The target is the small subunit of acetolactate synthase from Elizabethkingia sp. JS20170427COW, the regulatory partner of an enzyme that helps make branched-chain amino acids. The site joins its N-terminal segment to a neighbouring, highly charged helical surface.

Target sequence: MFMEKEFTLSIYTENTVGVLGRICAIFTRRKLNIESISAMNSETPGLFRFTIVITSTEDQIYKVAGQLEKQVDITNVNVFNREEIEYKELAIFKVDLSREDNLMDTIKNVDAKIITMGKNFATIEVNGKDDEIDVLRHKFQPGAVVDFVRSGRIAISKKGQHAHIEE

The binder is an antibody Fv, numbered sequentially along each chain, and it starts as: VH: EVKLLESGPGLVAPSESLSITCTISGFPLANLTISWIRQPPGKGLEWLGVIRPNDNTNFNSLFKSRLSITRDNSKSQVFLEMDSLQTDDTAMYYCAKMSKDKYLDYWGQGTSVTVSS VL: EIVMTQSPKFMSTSIGDRVNITCKATQNIGYFFTWYQQKPGQSPQALIFLAVVRATGVPARFTGSGSGTDFTLTINNVKSEDLADYFCLQTYDSEYTFGSGTKLEIK

On the target, the site includes Met3 to Glu6, where a loop runs into a strand, a helical stretch bearing Arg82 and Glu83, and a helix presenting Asp131, Glu132, Asp134, Val135, Arg137 and His138. Each mutant is compared with the parent sequence, meaning the best design so far. All structures and binding effects here come from computation, not measurement.

Does light-chain Phe32 to Ser strengthen binding to the target?

Result: No, predicted binding stays about the same, and the edit is not kept. The ring rests against target Arg82 and Asp131, whereas serine only grazes Asp131, so that aromatic contact seems dispensable.

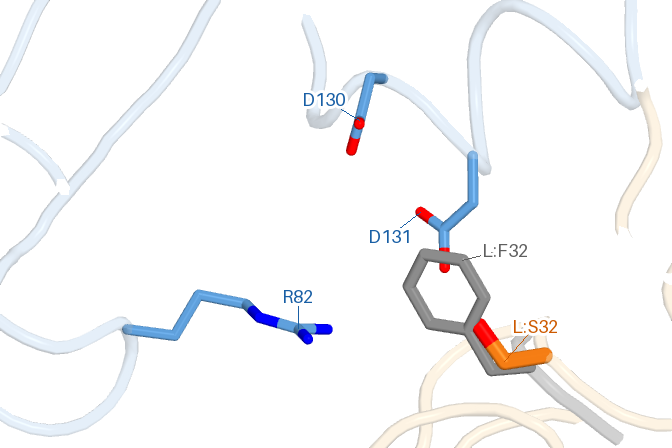
Light-chain Phe32 to Ser, with the old side chain in gray, the new one in orange, and target Arg82, Asp130 and Asp131 in blue. The close-ups each come from a single predicted structure, whose polar contacts are dashed; the description keeps to bonds found in a majority of the models.

A quick check on heavy-chain Phe59 to Ile with light-chain Val53 to Gln: gain, loss, or wash?

Result: A large predicted loss, so the parent sequence stays. Val53 lies against target His138, while Phe59 hardly reaches target Met3. The mutant cannot be placed reliably on the target. Glutamine may spoil a small nonpolar contact, or isoleucine may unsettle its loop, but the effects cannot be separated.

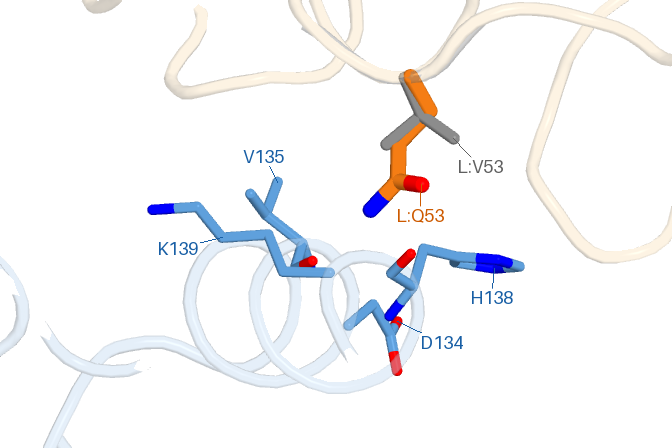
Light-chain Val53 to Gln, overlaid on the parent's pose, near target Asp134, Val135, His138 and Lys139.

With light-chain Ser94 to Gln, does the binder become less sticky toward the target?

Result: No, it is predicted to be about equally sticky, and serine stays. The contact moves from target Met3 to Glu4, and heavy-chain Asn58 also loses touch with Met3. The new packing may simply offset the old.

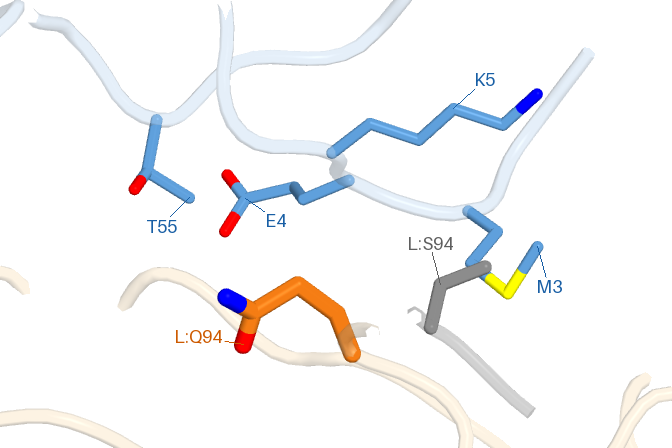
Light-chain Ser94 to Gln beside target Met3, Glu4, Lys5 and Thr55.

We need a binder at least as good as the parent sequence. Does light-chain Tyr31 to Phe clear that bar?

Result: Yes, it roughly matches the parent in predicted binding, without replacing it. Both residues cover target Asp131, Glu132 and Val135 and hydrogen-bond to Asp131 through their own backbone. The tyrosine hydroxyl appears to add little.

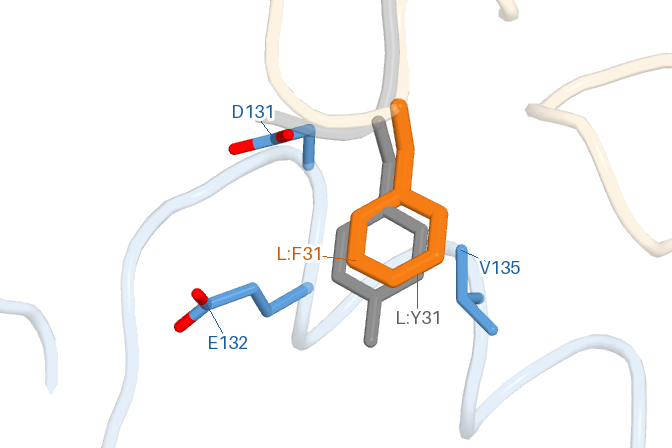
Light-chain Tyr31 to Phe beside target Asp131, Glu132 and Val135.

Do light-chain Gly30 to Arg and Leu50 to Glu together strengthen binding?

Result: No, predicted binding gets much weaker, and both are dropped. In the parent, Gly30 skims target Asp131 and Leu50 sits on target Asp134 and Val135. No dependable complex emerges for the mutant. A carboxylate beside Asp134 would plausibly be repelled, though the bulky arginine may share the blame.

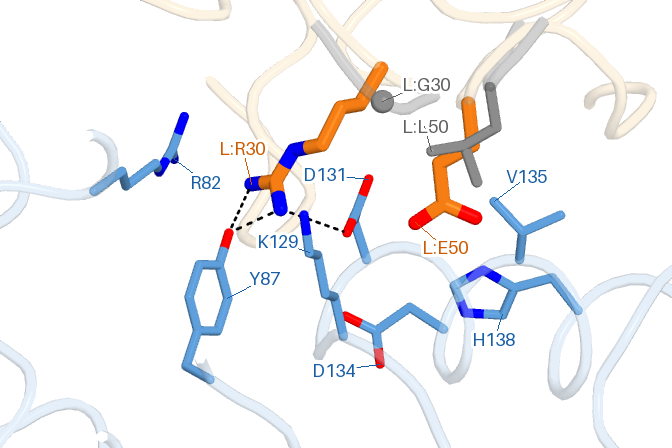
Light-chain Leu50 to Glu and Gly30 to Arg, with target residues including Arg82, Asp131, Asp134 and Val135.

Take heavy-chain Arg52 to Asn with Asn56 to His: gain, loss, or wash?

Result: A predicted gain, and both edits enter the parent sequence. Position 52 gives up its salt bridge to target Glu4 and now scarcely meets it. His56 hydrogen-bonds to Glu4 and presses against it, as asparagine does. These contacts do not explain the gain, but they show that a design can lose a salt bridge and still improve.

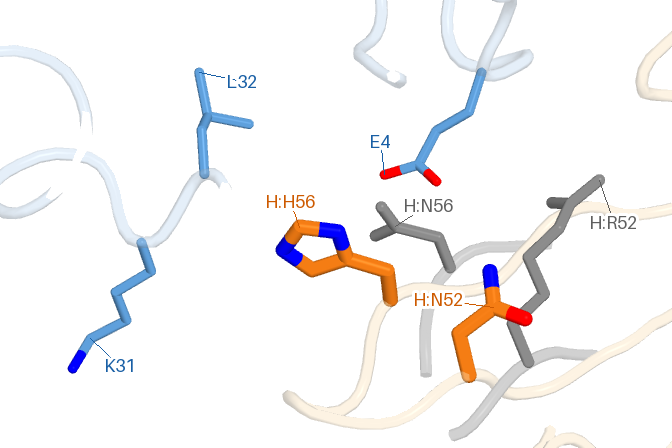
Heavy-chain Asn56 to His and Arg52 to Asn near target Glu4, Lys31 and Leu32.

Can you tell me whether heavy-chain Lys102 to Arg makes the binder less sticky?

Result: It is about equally sticky in the prediction, so lysine remains. Lysine makes no lasting target contact in this parent, and arginine brings its positive charge near target Arg82. Any repulsion between them appears to cost little.

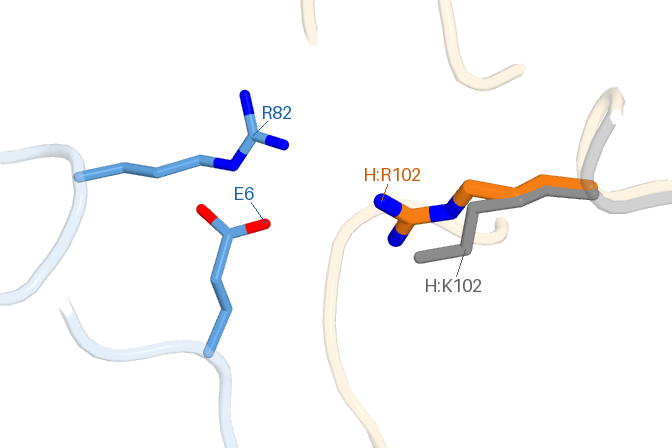
Heavy-chain Lys102 to Arg with target Glu6 and Arg82.

Is a mutant carrying heavy-chain Asn52 to Tyr and Asn58 to Ser at least as good as the parent sequence?

Result: No, its predicted binding falls short, and it is set aside. Tyr52 gains packing against target Glu4, but Ser58 loses both asparagine's packing there and its hydrogen bond to the Glu4 backbone. Light-chain Ser94 also leaves target Met3. Serine may be too short for the job, although the tyrosine could contribute.

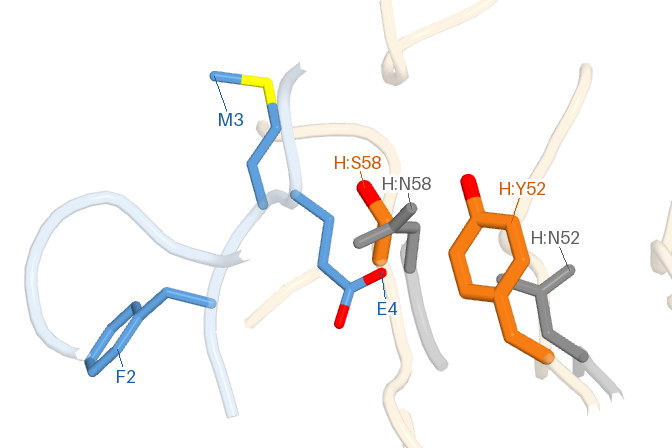
Heavy-chain Asn58 to Ser and Asn52 to Tyr beside target Phe2, Met3 and Glu4.

Does light-chain Tyr96 to Leu strengthen binding?

Result: Yes, it strengthens predicted binding and is carried forward. Neither residue touches the target consistently, so direct contacts offer no explanation. Perhaps the smaller side chain lets the third light-chain loop settle more favorably.

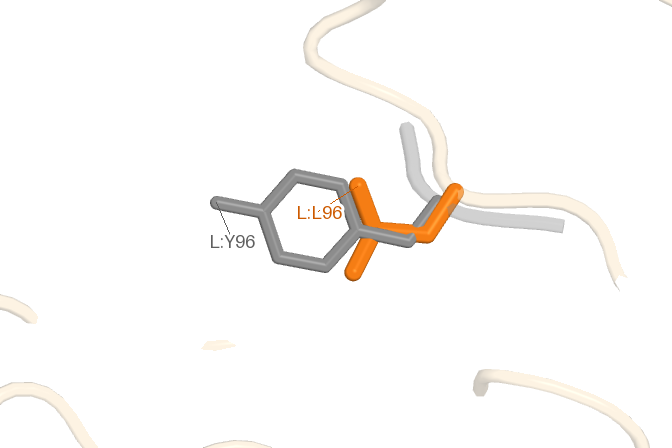
Light-chain Tyr96 to Leu, with no target residue close enough to be drawn.

Now consider heavy-chain Asn54 to Asp and Asn58 to Leu, plus light-chain Ser94 to Ile: gain, loss, or wash?

Result: A large computed loss, and none is kept. In this parent, Asn58 and Ser94 both hydrogen-bond to the backbone of target Glu4. Leu58 retains only packing with target Met3, Ile94 leans on target Glu4 and Thr55, and Asp54 loses a faint touch on target Lys31. Nonpolar side chains cannot replace those hydrogen bonds, which probably matters here.

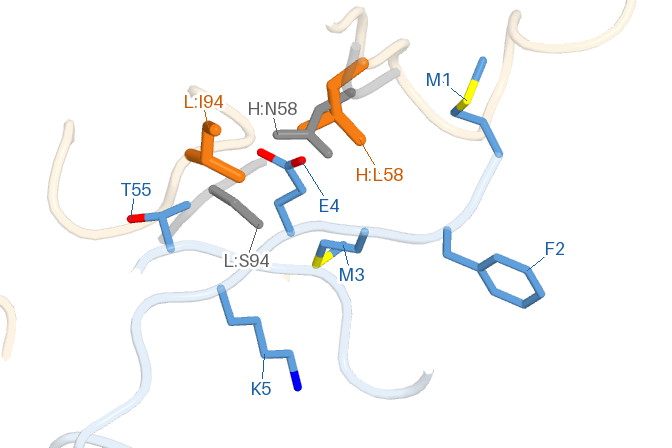
Heavy-chain Asn58 to Leu and light-chain Ser94 to Ile, with target Met1 through Lys5 and Thr55.

With heavy-chain Asn58 to Arg and light-chain Gly30 to Lys, does the binder become less sticky?

Result: Yes, it is predicted to be far less sticky, and the parent stands. Arg58 forms a salt bridge with target Glu4. Lys30 pairs with target Asp130 and Asp131 and hydrogen-bonds to Tyr87, though it also nears the positive Arg82. Elsewhere, heavy-chain Asn54 gains a bond to the target Lys31 backbone.

Against that, position 58 loses its hold on Met3 and the Glu4 backbone, while light-chain Gln27, Tyr31 and Phe32 lose contacts with target Glu83, Glu132 and Arg82, respectively. New charge pairs apparently cannot make up for a disturbed fit.

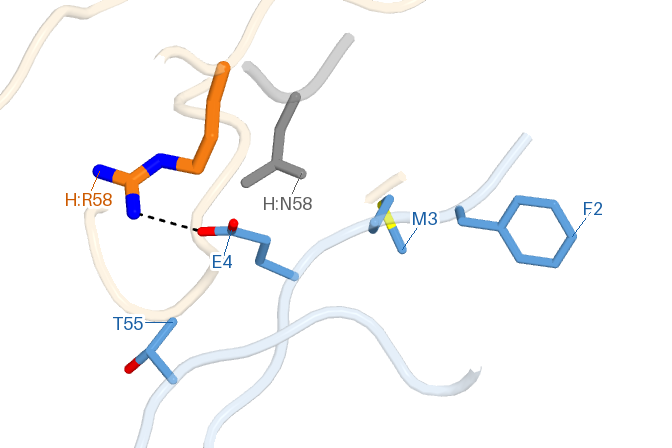
Heavy-chain Asn58 to Arg near target Phe2, Met3, Glu4 and Thr55.

The bar is still the parent sequence. Does heavy-chain Asn58 to Arg with light-chain Tyr31 to Lys clear it?

Result: No, it falls far short in predicted binding and is discarded. Its position on the target is too uncertain to read contacts from. The edits remove the amide that holds the target Glu4 backbone and the ring that covers target Asp131, Glu132 and Val135, and either loss could matter.

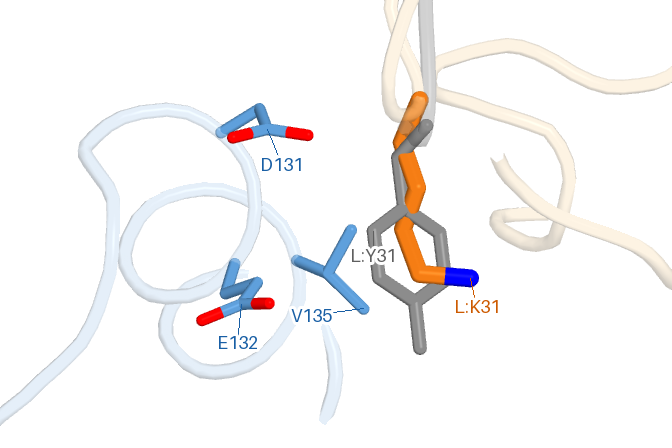
Light-chain Tyr31 to Lys with target Asp131, Glu132 and Val135.

Do light-chain Tyr31 to Phe, Phe32 to Leu and Tyr92 to Ile strengthen binding?

Result: Yes, modelled binding strengthens, and all three join the parent sequence. Phe31 preserves the tyrosine's contacts, and Leu32 keeps target Asp131 while releasing Arg82. Ile92 gives up target Glu83, stays against Arg82 and bonds to it through its own backbone. Light-chain Gln27 also lets go of Glu83.

Meanwhile, heavy-chain Trp47 meets target Met3, and heavy-chain His56 and Asn58 gain hydrogen bonds to the target Lys31 backbone and to Glu4, respectively. Smaller side chains may let the whole Fv seat better. Phe31 alone is neutral in an earlier parent, which points toward the other edits or the combination.

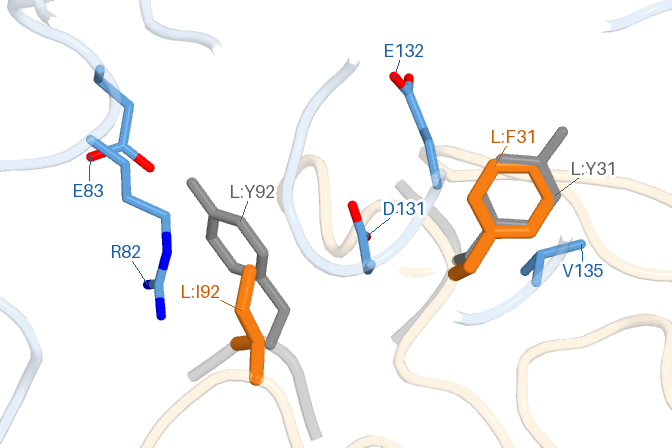
Light-chain Tyr31 to Phe and Tyr92 to Ile, with target Arg82, Glu83, Asp131, Glu132 and Val135.

What about light-chain Phe31 to Met with Leu50 to Trp: gain, loss, or wash?

Result: A large predicted loss, leaving the parent unchanged. Phe31 and Leu50 both rest on target Val135 and its acidic neighbours, and the mutant yields no trustworthy binding arrangement. Tryptophan may be too large for this helix face, or flexible methionine a poor substitute for a flat ring.

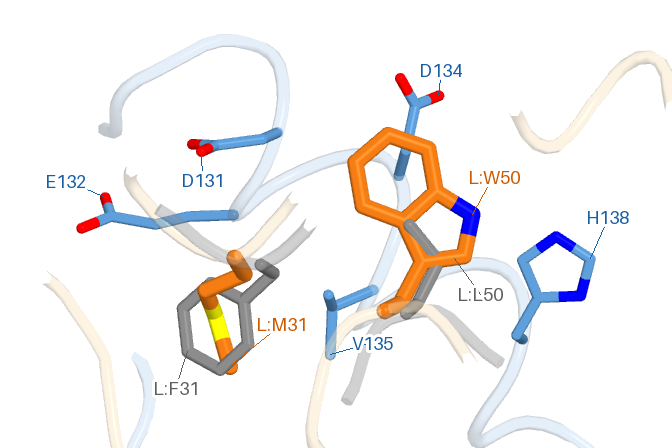
Light-chain Leu50 to Trp and Phe31 to Met, with target Asp131, Glu132, Asp134, Val135 and His138.

Does the binder become less sticky with heavy-chain Asn58 to Gly plus light-chain Ile92 to Ala and Ser94 to Thr?

Result: Yes, much less sticky by prediction, so these edits are dropped. Thr94 keeps the bond to the target Glu4 backbone, but Gly58 loses its Glu4 bonds and Ala92 only brushes target Arg82. Light-chain Asp93 also loses its packing with target Lys5, its bond to the Glu6 backbone and its salt bridge with Arg82. Trimming positions 58 and 92 likely undermines this whole network.

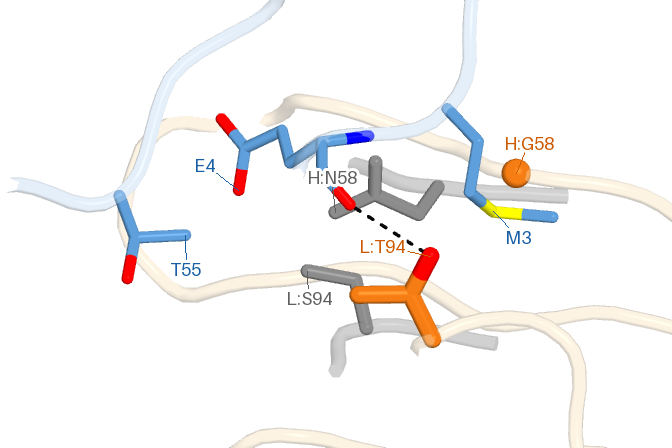
Light-chain Ser94 to Thr and heavy-chain Asn58 to Gly near target Met3, Glu4 and Thr55.

We again need at least the parent's performance. Does light-chain Leu32 to Tyr deliver it?

Result: Yes, predicted binding about matches, and leucine stays. Tyrosine keeps the contact with target Asp131 and adds a hydrogen bond to Asp130. Heavy-chain Lys64 reaches target Phe2, while heavy-chain Lys102 approaches the like charge of target Arg82. These changes may cancel, or each may be small.

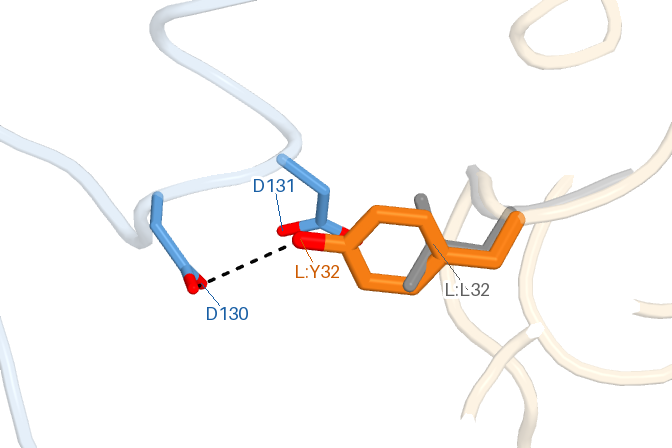
Light-chain Leu32 to Tyr beside target Asp130 and Asp131.

Do light-chain Ile92 to Tyr, Glu95 to Val and Leu96 to Phe strengthen binding?

Result: No, predicted binding gets weaker, and the parent is retained. Tyr92 holds target Arg82 and adds a hydrogen bond to Glu83, Val95 still meets target Met3, and position 96 remains out of steady contact. However, heavy-chain Trp47, His56 and Asn58 lose their recently gained contacts with target Met3, Lys31 and Glu4. Returning rings to this loop may undo the better seating, though no single edit is isolated.

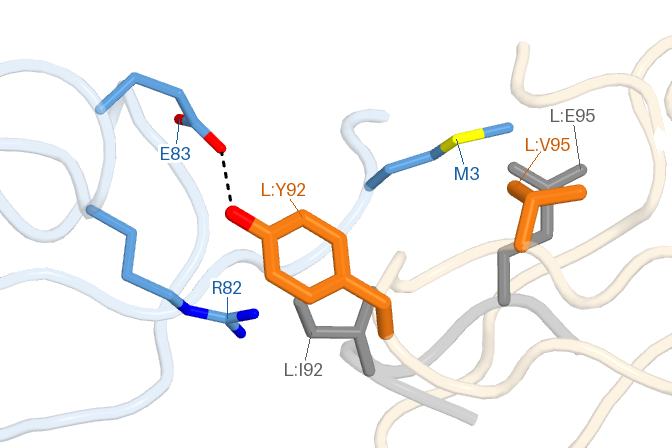
Light-chain Ile92 to Tyr and Glu95 to Val with target Met3, Arg82 and Glu83.

The best design overall carries heavy-chain Arg52 to Asn and Asn56 to His, with light-chain Tyr31 to Phe, Phe32 to Leu, Tyr92 to Ile and Tyr96 to Leu. Its interface is modelled with confidence, and its predicted binding is far better than that of the starting design.

Its sequence is: VH: EVKLLESGPGLVAPSESLSITCTISGFPLANLTISWIRQPPGKGLEWLGVINPNDHTNFNSLFKSRLSITRDNSKSQVFLEMDSLQTDDTAMYYCAKMSKDKYLDYWGQGTSVTVSS VL: EIVMTQSPKFMSTSIGDRVNITCKATQNIGFLFTWYQQKPGQSPQALIFLAVVRATGVPARFTGSGSGTDFTLTINNVKSEDLADYFCLQTIDSELTFGSGTKLEIK

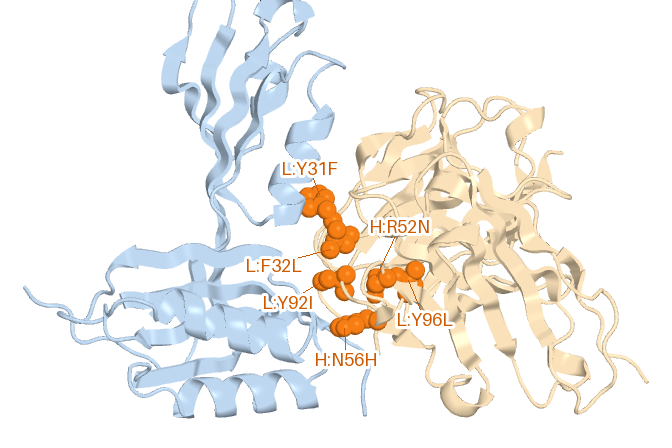
The whole final complex, with the target in pale blue, the binder in pale orange and side chains that differ from the start as orange spheres.

So what does this target want from a binder? Around target Met3 and Glu4, the predictions favor side chains that hydrogen-bond: heavy-chain His56 and Asn58 and light-chain Ser94, with heavy-chain Trp47 and light-chain Glu95 against the methionine. Every mutant that replaces Asn58 fares worse, although each carries other edits too.

Along the target helix from Asp131 to His138, they favor nonpolar cover despite the acidic surface: a ring at light-chain position 31, supported by light-chain Phe49, Leu50, Val52 and Val53. Heavy-chain Asp101 pairs with target Arg137, and light-chain Asp93 with target Arg82. Near Asp93, medium aliphatic residues are favored at light-chain positions 92 and 96, while light-chain position 32 tolerates varied side chains.

The predictions argue, mostly from combined edits, against charge or extra bulk at light-chain position 50, long positive side chains at light-chain positions 30 and 31, and shrinking light-chain Ile92 to alanine. Above all, they favor keeping the hydrogen bonds to the target Glu4 backbone over trading them for nonpolar packing or new salt bridges.